# A nanobody against the helices and loops of SdhE

The surface this nanobody covers on SdhE, an FAD assembly factor from Gammaproteobacteria, runs from the protein's amino-terminal segment across a helical face to an adjoining loop.

Target sequence: MSIRPEPSKLRWRCRRGTKELDTLTERYLDDHYAAASLAEQCAFAQLLELQDPELYKILTREHVPDDALVKSIVEKINQT

Starting nanobody: DVQLVESGGGLVQAGGSLRLSCAASGFTISKASMYWGRQAPGKGREWVSGIISKSGELAYASSVKGRFTISRDNAKNTLYLQMNNLKPEDTALYYCVKWDIKFDSSGSSHYAEKYWGQGTQVTVSS

Predicted structure:
């Protein structure tokens, strides 16, 4: 029984077919997911269930996140 | 009108078991992502288990893996947490959570729809 949403399944969902979304989501999975709280890990799994236009708007900050979990993910994804 | 009502808490000796229930009304739990959180005395809130609605994927905090099992009964619209081999550090107020990312009708903005129950106390004596 997995202790978090399974990273291999999430990696499959990171393959959206656009270079920008693939890069952003895979970077979070590679660099931040393992150290995140269970709540943030589950929030990321929900984000990956969104359609590409909605996901793109959240991740590129076109929509301003008002939830702490989503904010944390978006901030980490946009770190350089 | 969303309501979440937890029950099944109590005092139990270390090594014992409890089963928590969270009766949901105002929505269908099989279509929502549902979680169990807890808050120990003097500590922040943490999520310990969850079910992600679309994938059905189960998640557990490492501190409870192998001891706790989340499940739901869709006919009763009820979420469960089976807690085995309880330890004193599991003492906390346990509450269920509905947390879903939603978009408004225009699709132009998003929010997290979130609801919490009042909780049920679990106390594990050493």
């Amino acid at each position: 029984m997995s202790i978090r949403p399974e990273p291999s399944k999430l990696r499959w969902r990171c393959r959206r077919g656009t270079k920008e979304l693939d890069t952003l989501t895979e970077r979070y999975l590679d660099d931040h997911y393992a150290a995140a709280s269970l709540a943030e890990q589950c929030a990321f799994a929900q984000l990956l269930e969104l359609q590409d236009p909605e996901l793109y708007k959240i991740l590129t900050r076109e929509h301003v996140p008002d939830d702490a979990l989503v904010k944390s993910i978006v901030e980490k994804i946009n770190q350089t | 009108d969303v309501q979440l009502v937890e029950s099944g808490g109590g005092l139990v000796q270390a090594g014992g078991s409890l089963r928590l229930s969270c009766a949901a009304s105002g929505f269908t739990i099989s279509k929502a992502s549902m979680y169990w959180g807890r808050q120990a005395p003097g500590k922040g809130r943490e999520w310990v288990s969850g079910i992600i609605s679309k994938s059905g994927e189960l998640a557990y905090a490492s501190s409870v893996k192998g001891r706790f099992t989340i499940s739901r009964d869709n006919a009763k619209n009820t979420l469960y947490l089976q807690m085995n081999n309880l330890k004193p550090e599991d003492t906390a107020l346990y509450y269920c959570v509905k947390w879903d990312i939603k978009f408004d009708s225009s699709g132009s903005s998003h929010y997290a729809e979130k609801y919490w129950g009042q909780g049920t106390q679990v106390t594990v004596s050493s």

Residues are numbered sequentially along each chain, without an antibody numbering scheme. Every structure here is predicted, and every binding outcome is computed from those structures rather than measured. Each trial mutates the nanobody and is compared with the reference, the best design up to that point.

## The binding loops and their partners

Trial 1 combines Ser108Asn and Ser109Leu in CDR3. Ser108 hydrogen-bonds through its backbone to target His63, which Ser109 only grazes. The mutant is predicted to bind less avidly than the reference. Leu109 rests against His63, but Asn108 loses the hydrogen bond, and the added packing may not repay that loss.

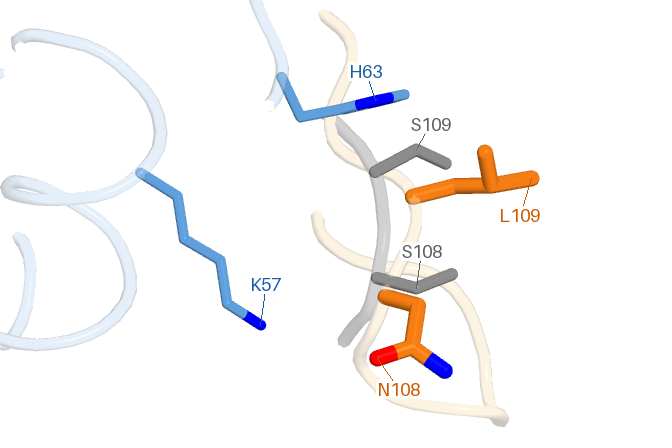
Ser108Asn and Ser109Leu beside target Lys57 and His63, with old side chains gray, new ones orange and target residues blue. Each close-up shows one of several predicted models, with close polar atoms joined by dashes; some don't hold up in repeat predictions, and the text doesn't count them.

Trial 2 pairs Ser33Glu in CDR1 with Glu57Lys in CDR2. Ser33 hydrogen-bonds to target Gln46, while Glu57 lies against target Pro5 and bonds to the backbone of target Glu6. With these mutations, predicted binding is greatly diminished. No reliable pose emerges. The new lysine may be repelled by target Lys9 and Arg13, although the glutamate at position 33 could also be responsible.

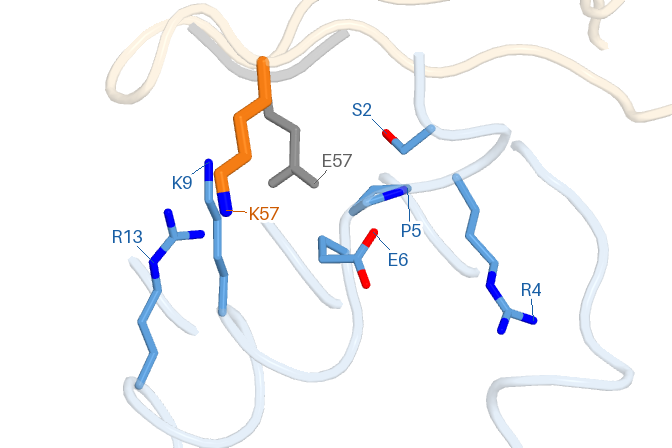
Glu57Lys, overlaid on the earlier design's pose, near target Pro5, Glu6, Lys9 and Arg13.

Trial 3 makes His110Phe and Ala112Thr. His110 contacts target Ile58, His63 and Pro65, and Ala112 lies against target Asp67. In the modelled complex, the variant binds more favorably, and it becomes the reference. Phe110 keeps the histidine's partners and reaches target Val70, while Thr112 adds side-chain and backbone hydrogen bonds to target Asp66. A nonpolar ring plausibly suits the largely hydrophobic patch, and a hydroxyl the acidic loop, but their contributions cannot be separated.

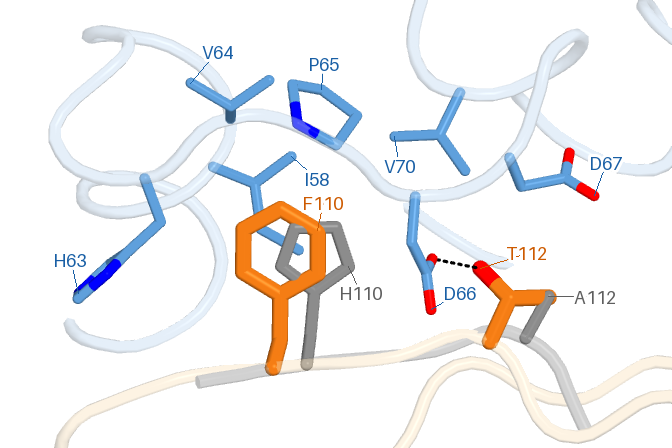
His110Phe and Ala112Thr among target Ile58, His63, Pro65, Asp66, Asp67 and Val70.

## The helix bearing target Gln46 and its flanks

Trial 4 introduces Ser53Lys and Ser109Thr. Ser53 brushes target Glu49, and Ser109 now rests on target His63. Predicted binding is left essentially unchanged, so the reference stands. Lys53 settles against target Gln46 while Thr109 draws back from His63, a gain and a loss that may cancel.

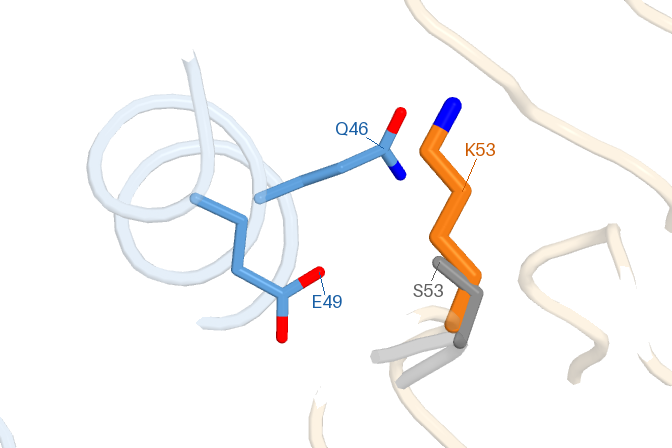
Ser53Lys near target Gln46 and Glu49.

Trial 5 tests Ser55Asp with Phe103Val. Ser55 hydrogen-bonds to target Glu49 through both backbone and side chain, and Phe103 covers target Leu50, Glu54 and Ile58. The change seems to hurt predicted binding severely. Asp55 puts a negative charge beside Glu49, and the smaller Val103 retains only Glu54. Charge repulsion and lost hydrophobic contact probably both contribute.

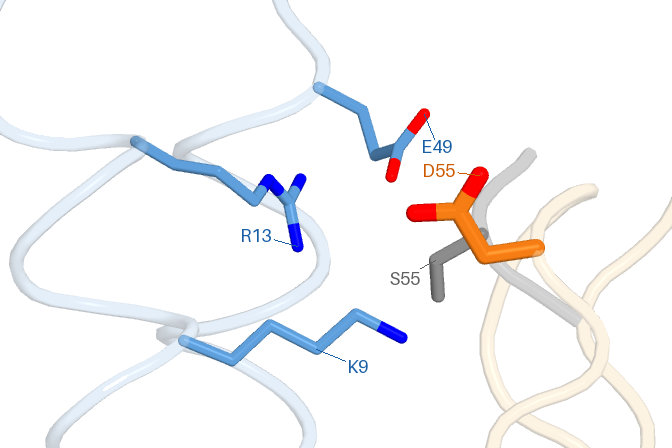
Ser55Asp with target Glu49, Lys9 and Arg13.

Trial 6 joins Tyr35Met and Ala59Phe. Tyr35 sits against target Cys42, and Ala59 against target Arg4 and Pro5. The mutant is expected to bind far less avidly than the reference. Its placement on the target is uncertain, so contacts cannot explain the result. A phenyl ring may not fit where a methyl group did, or methionine may substitute poorly for the flat tyrosine.

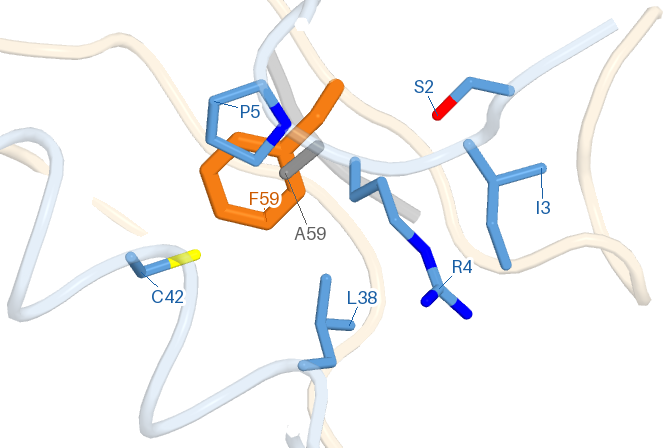
Ala59Phe near target Ile3, Arg4, Pro5, Leu38 and Cys42.

## CDR3 along the target surface

Trial 7 combines Phe103Leu and Ser108Glu. Phe103 spans target Leu50, Glu54 and Ile58, and the Ser108 backbone bonds to target His63. In their presence, computed binding appears diminished. Glu108 preserves the backbone bond, but Leu103 finds no lasting partner, and the nanobody's Gly107 loses a backbone bond to target Lys57. As with valine, an aliphatic side chain seems unable to cover the patch that the ring does.

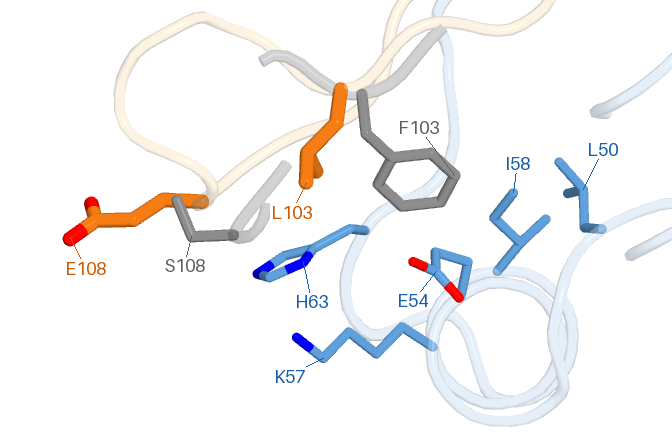
Phe103Leu and Ser108Glu near target Leu50, Glu54, Lys57, Ile58 and His63.

Trial 8 makes the single mutation Asp100Tyr, at a residue that only skims target Gln46. In the modelled complex, the variant binds less favorably than the reference. Tyr100 makes no persistent contact, and packing shifts elsewhere, with the nanobody's Tyr35 leaving target Cys42 and its Trp47 leaving target Leu69. The aspartate may help shape CDR3, although the contacts do not establish this.

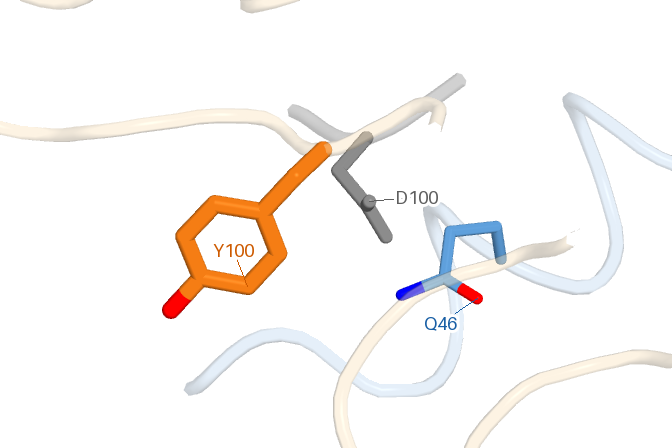
Asp100Tyr near target Gln46.

Trial 9 pairs Gly107Glu with Phe110Leu. The Gly107 backbone bonds to target Lys57, and Phe110 contacts target Ile58, His63, Pro65 and Val70. When these mutations enter the reference, predicted binding is weakened. Glu107 does not engage the target. Leu110 gains target Glu54 and a backbone bond to His63 but gives up Pro65 and Val70. Losing either glycine's conformational freedom or the ring's reach could account for the decline.

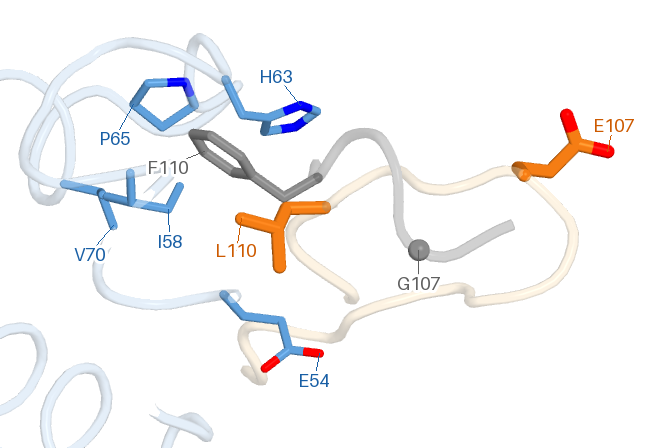
Gly107Glu and Phe110Leu with target Glu54, Ile58, His63, Pro65 and Val70.

## The margins of the binding site

Trial 10 introduces Ser33Gly and Ser109Thr. Ser33 hydrogen-bonds to target Gln46, and Ser109 lies against target His63. The change seems to help predicted binding, and both mutations pass into the new reference. Thr109 stays on His63, Gly33 scarcely reaches Gln46, and the nanobody's Ile52 picks up target Ala45. Since hydrogen bonds to target Gln46 and Glu49 are lost, the contacts offer no clear explanation for the gain.

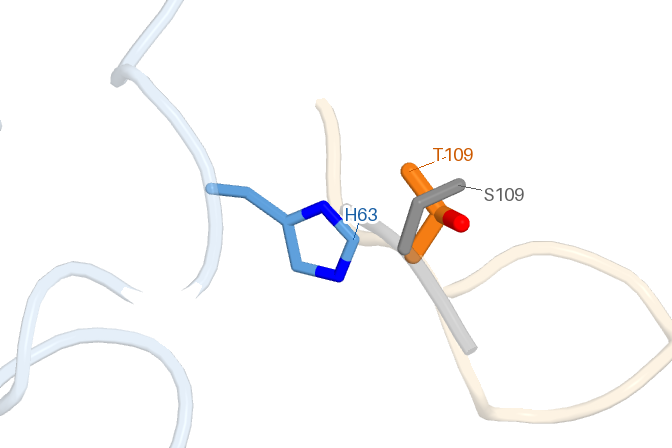
Ser109Thr beside target His63.

Trial 11 shortens an acidic side chain with Glu57Asp. Glu57 touches target Pro5 and bonds to the backbone of target Glu6. The mutant is predicted to bind much as the reference does, and is not retained. Asp57 exchanges those contacts for a salt bridge with target Lys9, apparently an even trade.

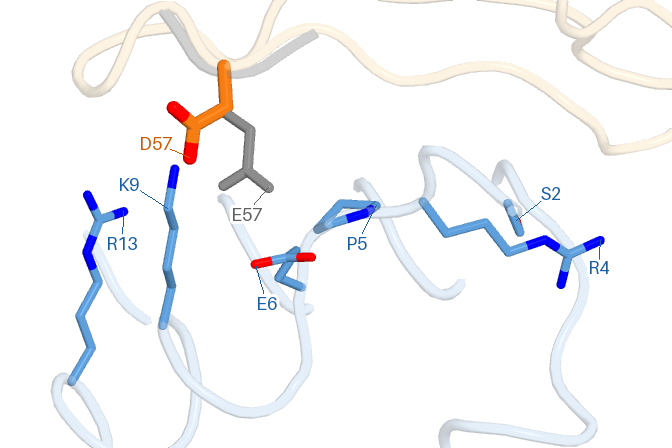
Glu57Asp near target Pro5, Glu6, Lys9 and Arg13.

Trial 12 applies Phe110His and Thr112Ala, restoring the starting residues. Phe110 here contacts target Ile58, His63 and Pro65, while Thr112 bonds to target Asp66 and lies against Asp67. With this pair, modelled binding appears diminished. His110 actually touches more of the target, adding Glu54 and Lys57, but Ala112 loses the bonds to Asp66. The result agrees with trial 3 and suggests that the kind of contact matters more than the number.

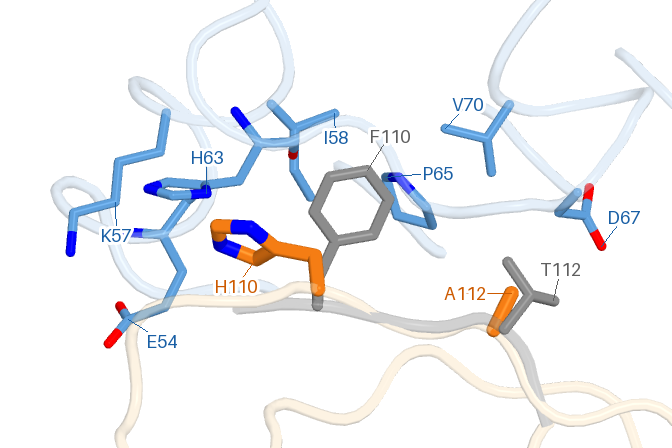
Phe110His and Thr112Ala with target Glu54, Lys57, Ile58, His63, Pro65 and Asp67.

Trial 13 combines Glu57Val and Thr112Tyr. Glu57 meets target Pro5 and Glu6, and Thr112 meets target Asp66 and Asp67. In the computed complex, the variant binds far less favorably than the reference. It has no dependable pose. Valine removes a carboxylate from basic surroundings, and tyrosine may be too large for the threonine's place, so either could be the cause.

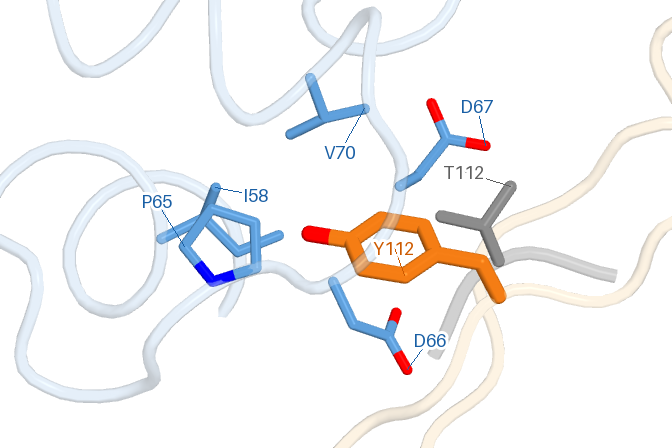
Thr112Tyr near target Pro65, Asp66, Asp67 and Val70.

## CDR2 and its target neighbors

Trial 14 makes Ser53Lys alone. In the current reference, Ser53 hydrogen-bonds to target Glu49. When the lysine is introduced, predicted binding is improved, and the variant becomes the reference. Lys53 lies against target Gln46. The nanobody's Ser55 regains its side-chain bond to Glu49, and its Ile101 regains a backbone bond to Gln46 and reaches target Val70, although Tyr35 of the nanobody loses a bond to Gln46. The long side chain may help seat the loops on this helix. Lys53 and Thr109 brought no gain in trial 4, when position 33 was serine, so the benefit seems to depend on Gly33.

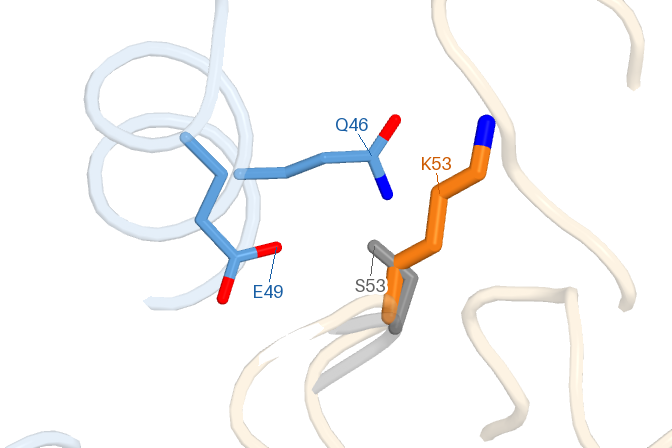
Ser53Lys beside target Gln46 and Glu49.

Trial 15 pairs Glu57Asp with Lys102Val. Glu57 still contacts target Pro5 and Glu6, while Lys102 in CDR3 has no regular partner. The change seems to do nothing to predicted binding, and the reference is kept. Asp57 forms salt bridges with target Lys9 and Arg13, and Val102 stays clear of the target. Either acidic residue appears to serve at position 57.

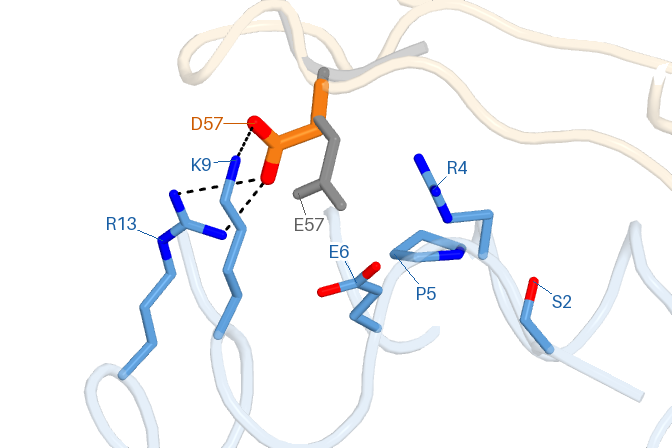
Glu57Asp with target Pro5, Glu6, Lys9 and Arg13.

## CDR3 and the center of the interface

Trial 16 tests Gly107Asn with Thr112Leu. Gly107 bonds through its backbone to target Lys57, and Thr112 bonds to target Asp66 while touching Asp67. The mutant is expected to bind less avidly than the reference. Asn107 loses its hold on the target, and Leu112 keeps only the packing on Asp67. Both positions give up hydrogen bonds, which probably explains the decline.

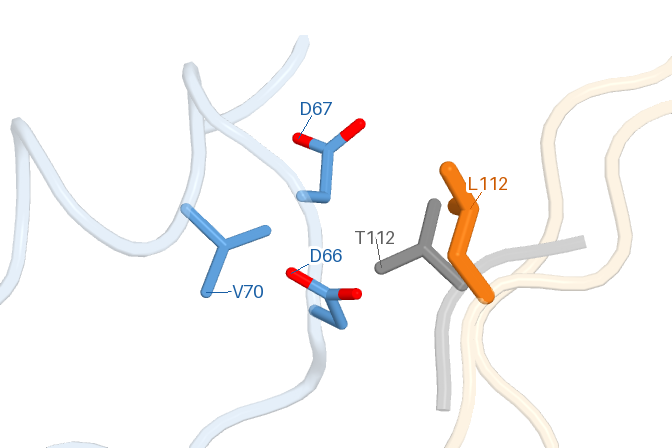
Thr112Leu near target Asp66, Asp67 and Val70.

Trial 17 combines Trp99Ala and Ile101Leu. Trp99 nestles among target Ala43, Gln46, Asp67, Leu69 and Val70, with hydrogen bonds to Gln46 and Asp67. Ile101 contacts target Leu47 and Val70 and bonds through its backbone to Gln46. With these mutations, predicted binding is sharply diminished. The nanobody cannot be placed with confidence. Removing so well connected a ring is the likelier cause, though the leucine is not tested separately.

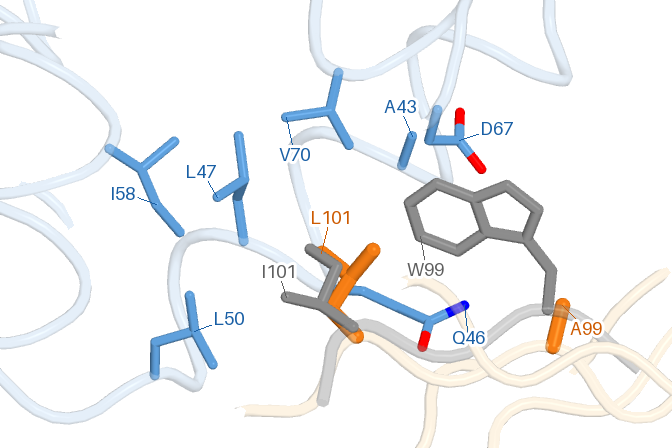
Trp99Ala and Ile101Leu among target Ala43, Gln46, Leu47, Asp67 and Val70.

Trial 18 joins Ile52Val and Gly107Arg. Ile52 touches target Pro5, Cys42 and Ala45, and Gly107 bonds to target Lys57. In the modelled complex, the variant binds less favorably than the reference. Val52 reaches only Ala45, Arg107 makes no stable contact, and the nanobody's Phe103 slips off target Glu54 and Ile58. Thinner packing in CDR2 and a disturbed CDR3 may both play a part.

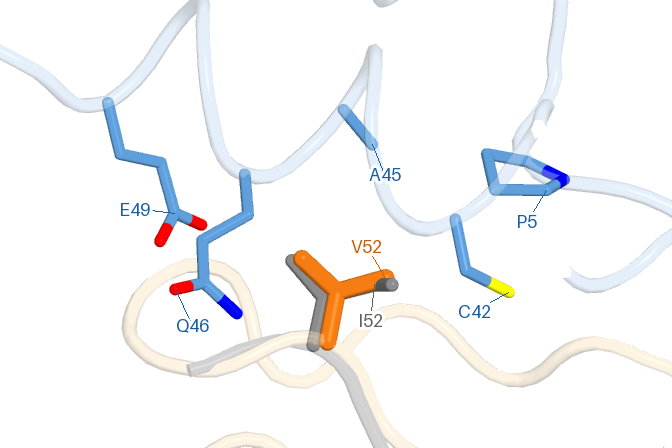
Ile52Val near target Pro5, Cys42 and Ala45.

## The assembled interface

The best design overall comes from trial 14 and carries Ser33Gly, Ser53Lys, Ser109Thr, His110Phe and Ala112Thr. It is predicted to bind far better than the starting nanobody, with a confidently modelled interface.

Final nanobody: DVQLVESGGGLVQAGGSLRLSCAASGFTISKAGMYWGRQAPGKGREWVSGIIKKSGELAYASSVKGRFTISRDNAKNTLYLQMNNLKPEDTALYYCVKWDIKFDSSGSTFYTEKYWGQGTQVTVSS

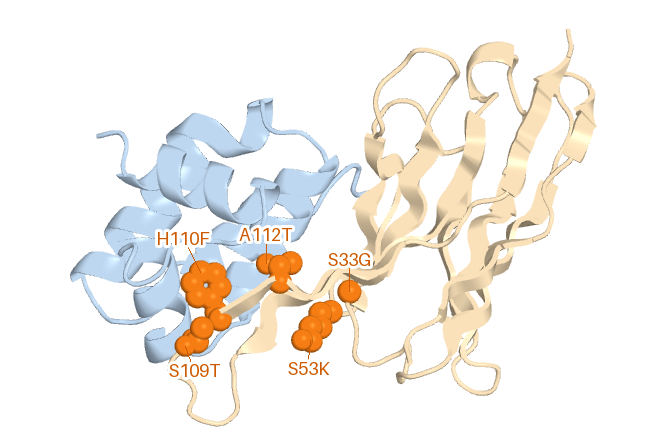
The whole final complex, with the target pale blue, the nanobody pale orange and side chains that differ from the start as orange spheres.

The predictions favor a hydrophobic core supplied by CDR3: tryptophan at 99 between target Gln46 and Asp67, isoleucine at 101 against target Leu47 and Val70, and phenylalanines at 103 and 110 around target Ile58. The nanobody's Tyr35, Trp47 and Ile52 extend this packing over target Ala39, Cys42 and Ala45, while its small Ala59 fits against target Arg4 and Pro5.

Around that core, the models favor polar groups matched to the target. Thr112 and Lys114 serve the loop bearing target Asp66 and Asp67, Ser55 bonds to target Glu49, and either acidic residue at 57 suits the surroundings of target Lys9 and Arg13. Lysine at 53 is favored alongside Gly33 and Thr109. Gly107 and Ser108 provide backbone bonds to target Lys57 and His63.

The predictions argue against shrinking the core side chains, replacing Gly107, putting bulky residues at 59, 100 or 112, and placing like charges near target Glu49 or Lys9. Most of these warnings rest on paired mutations, so they are firmer for the combinations tested than for any single position.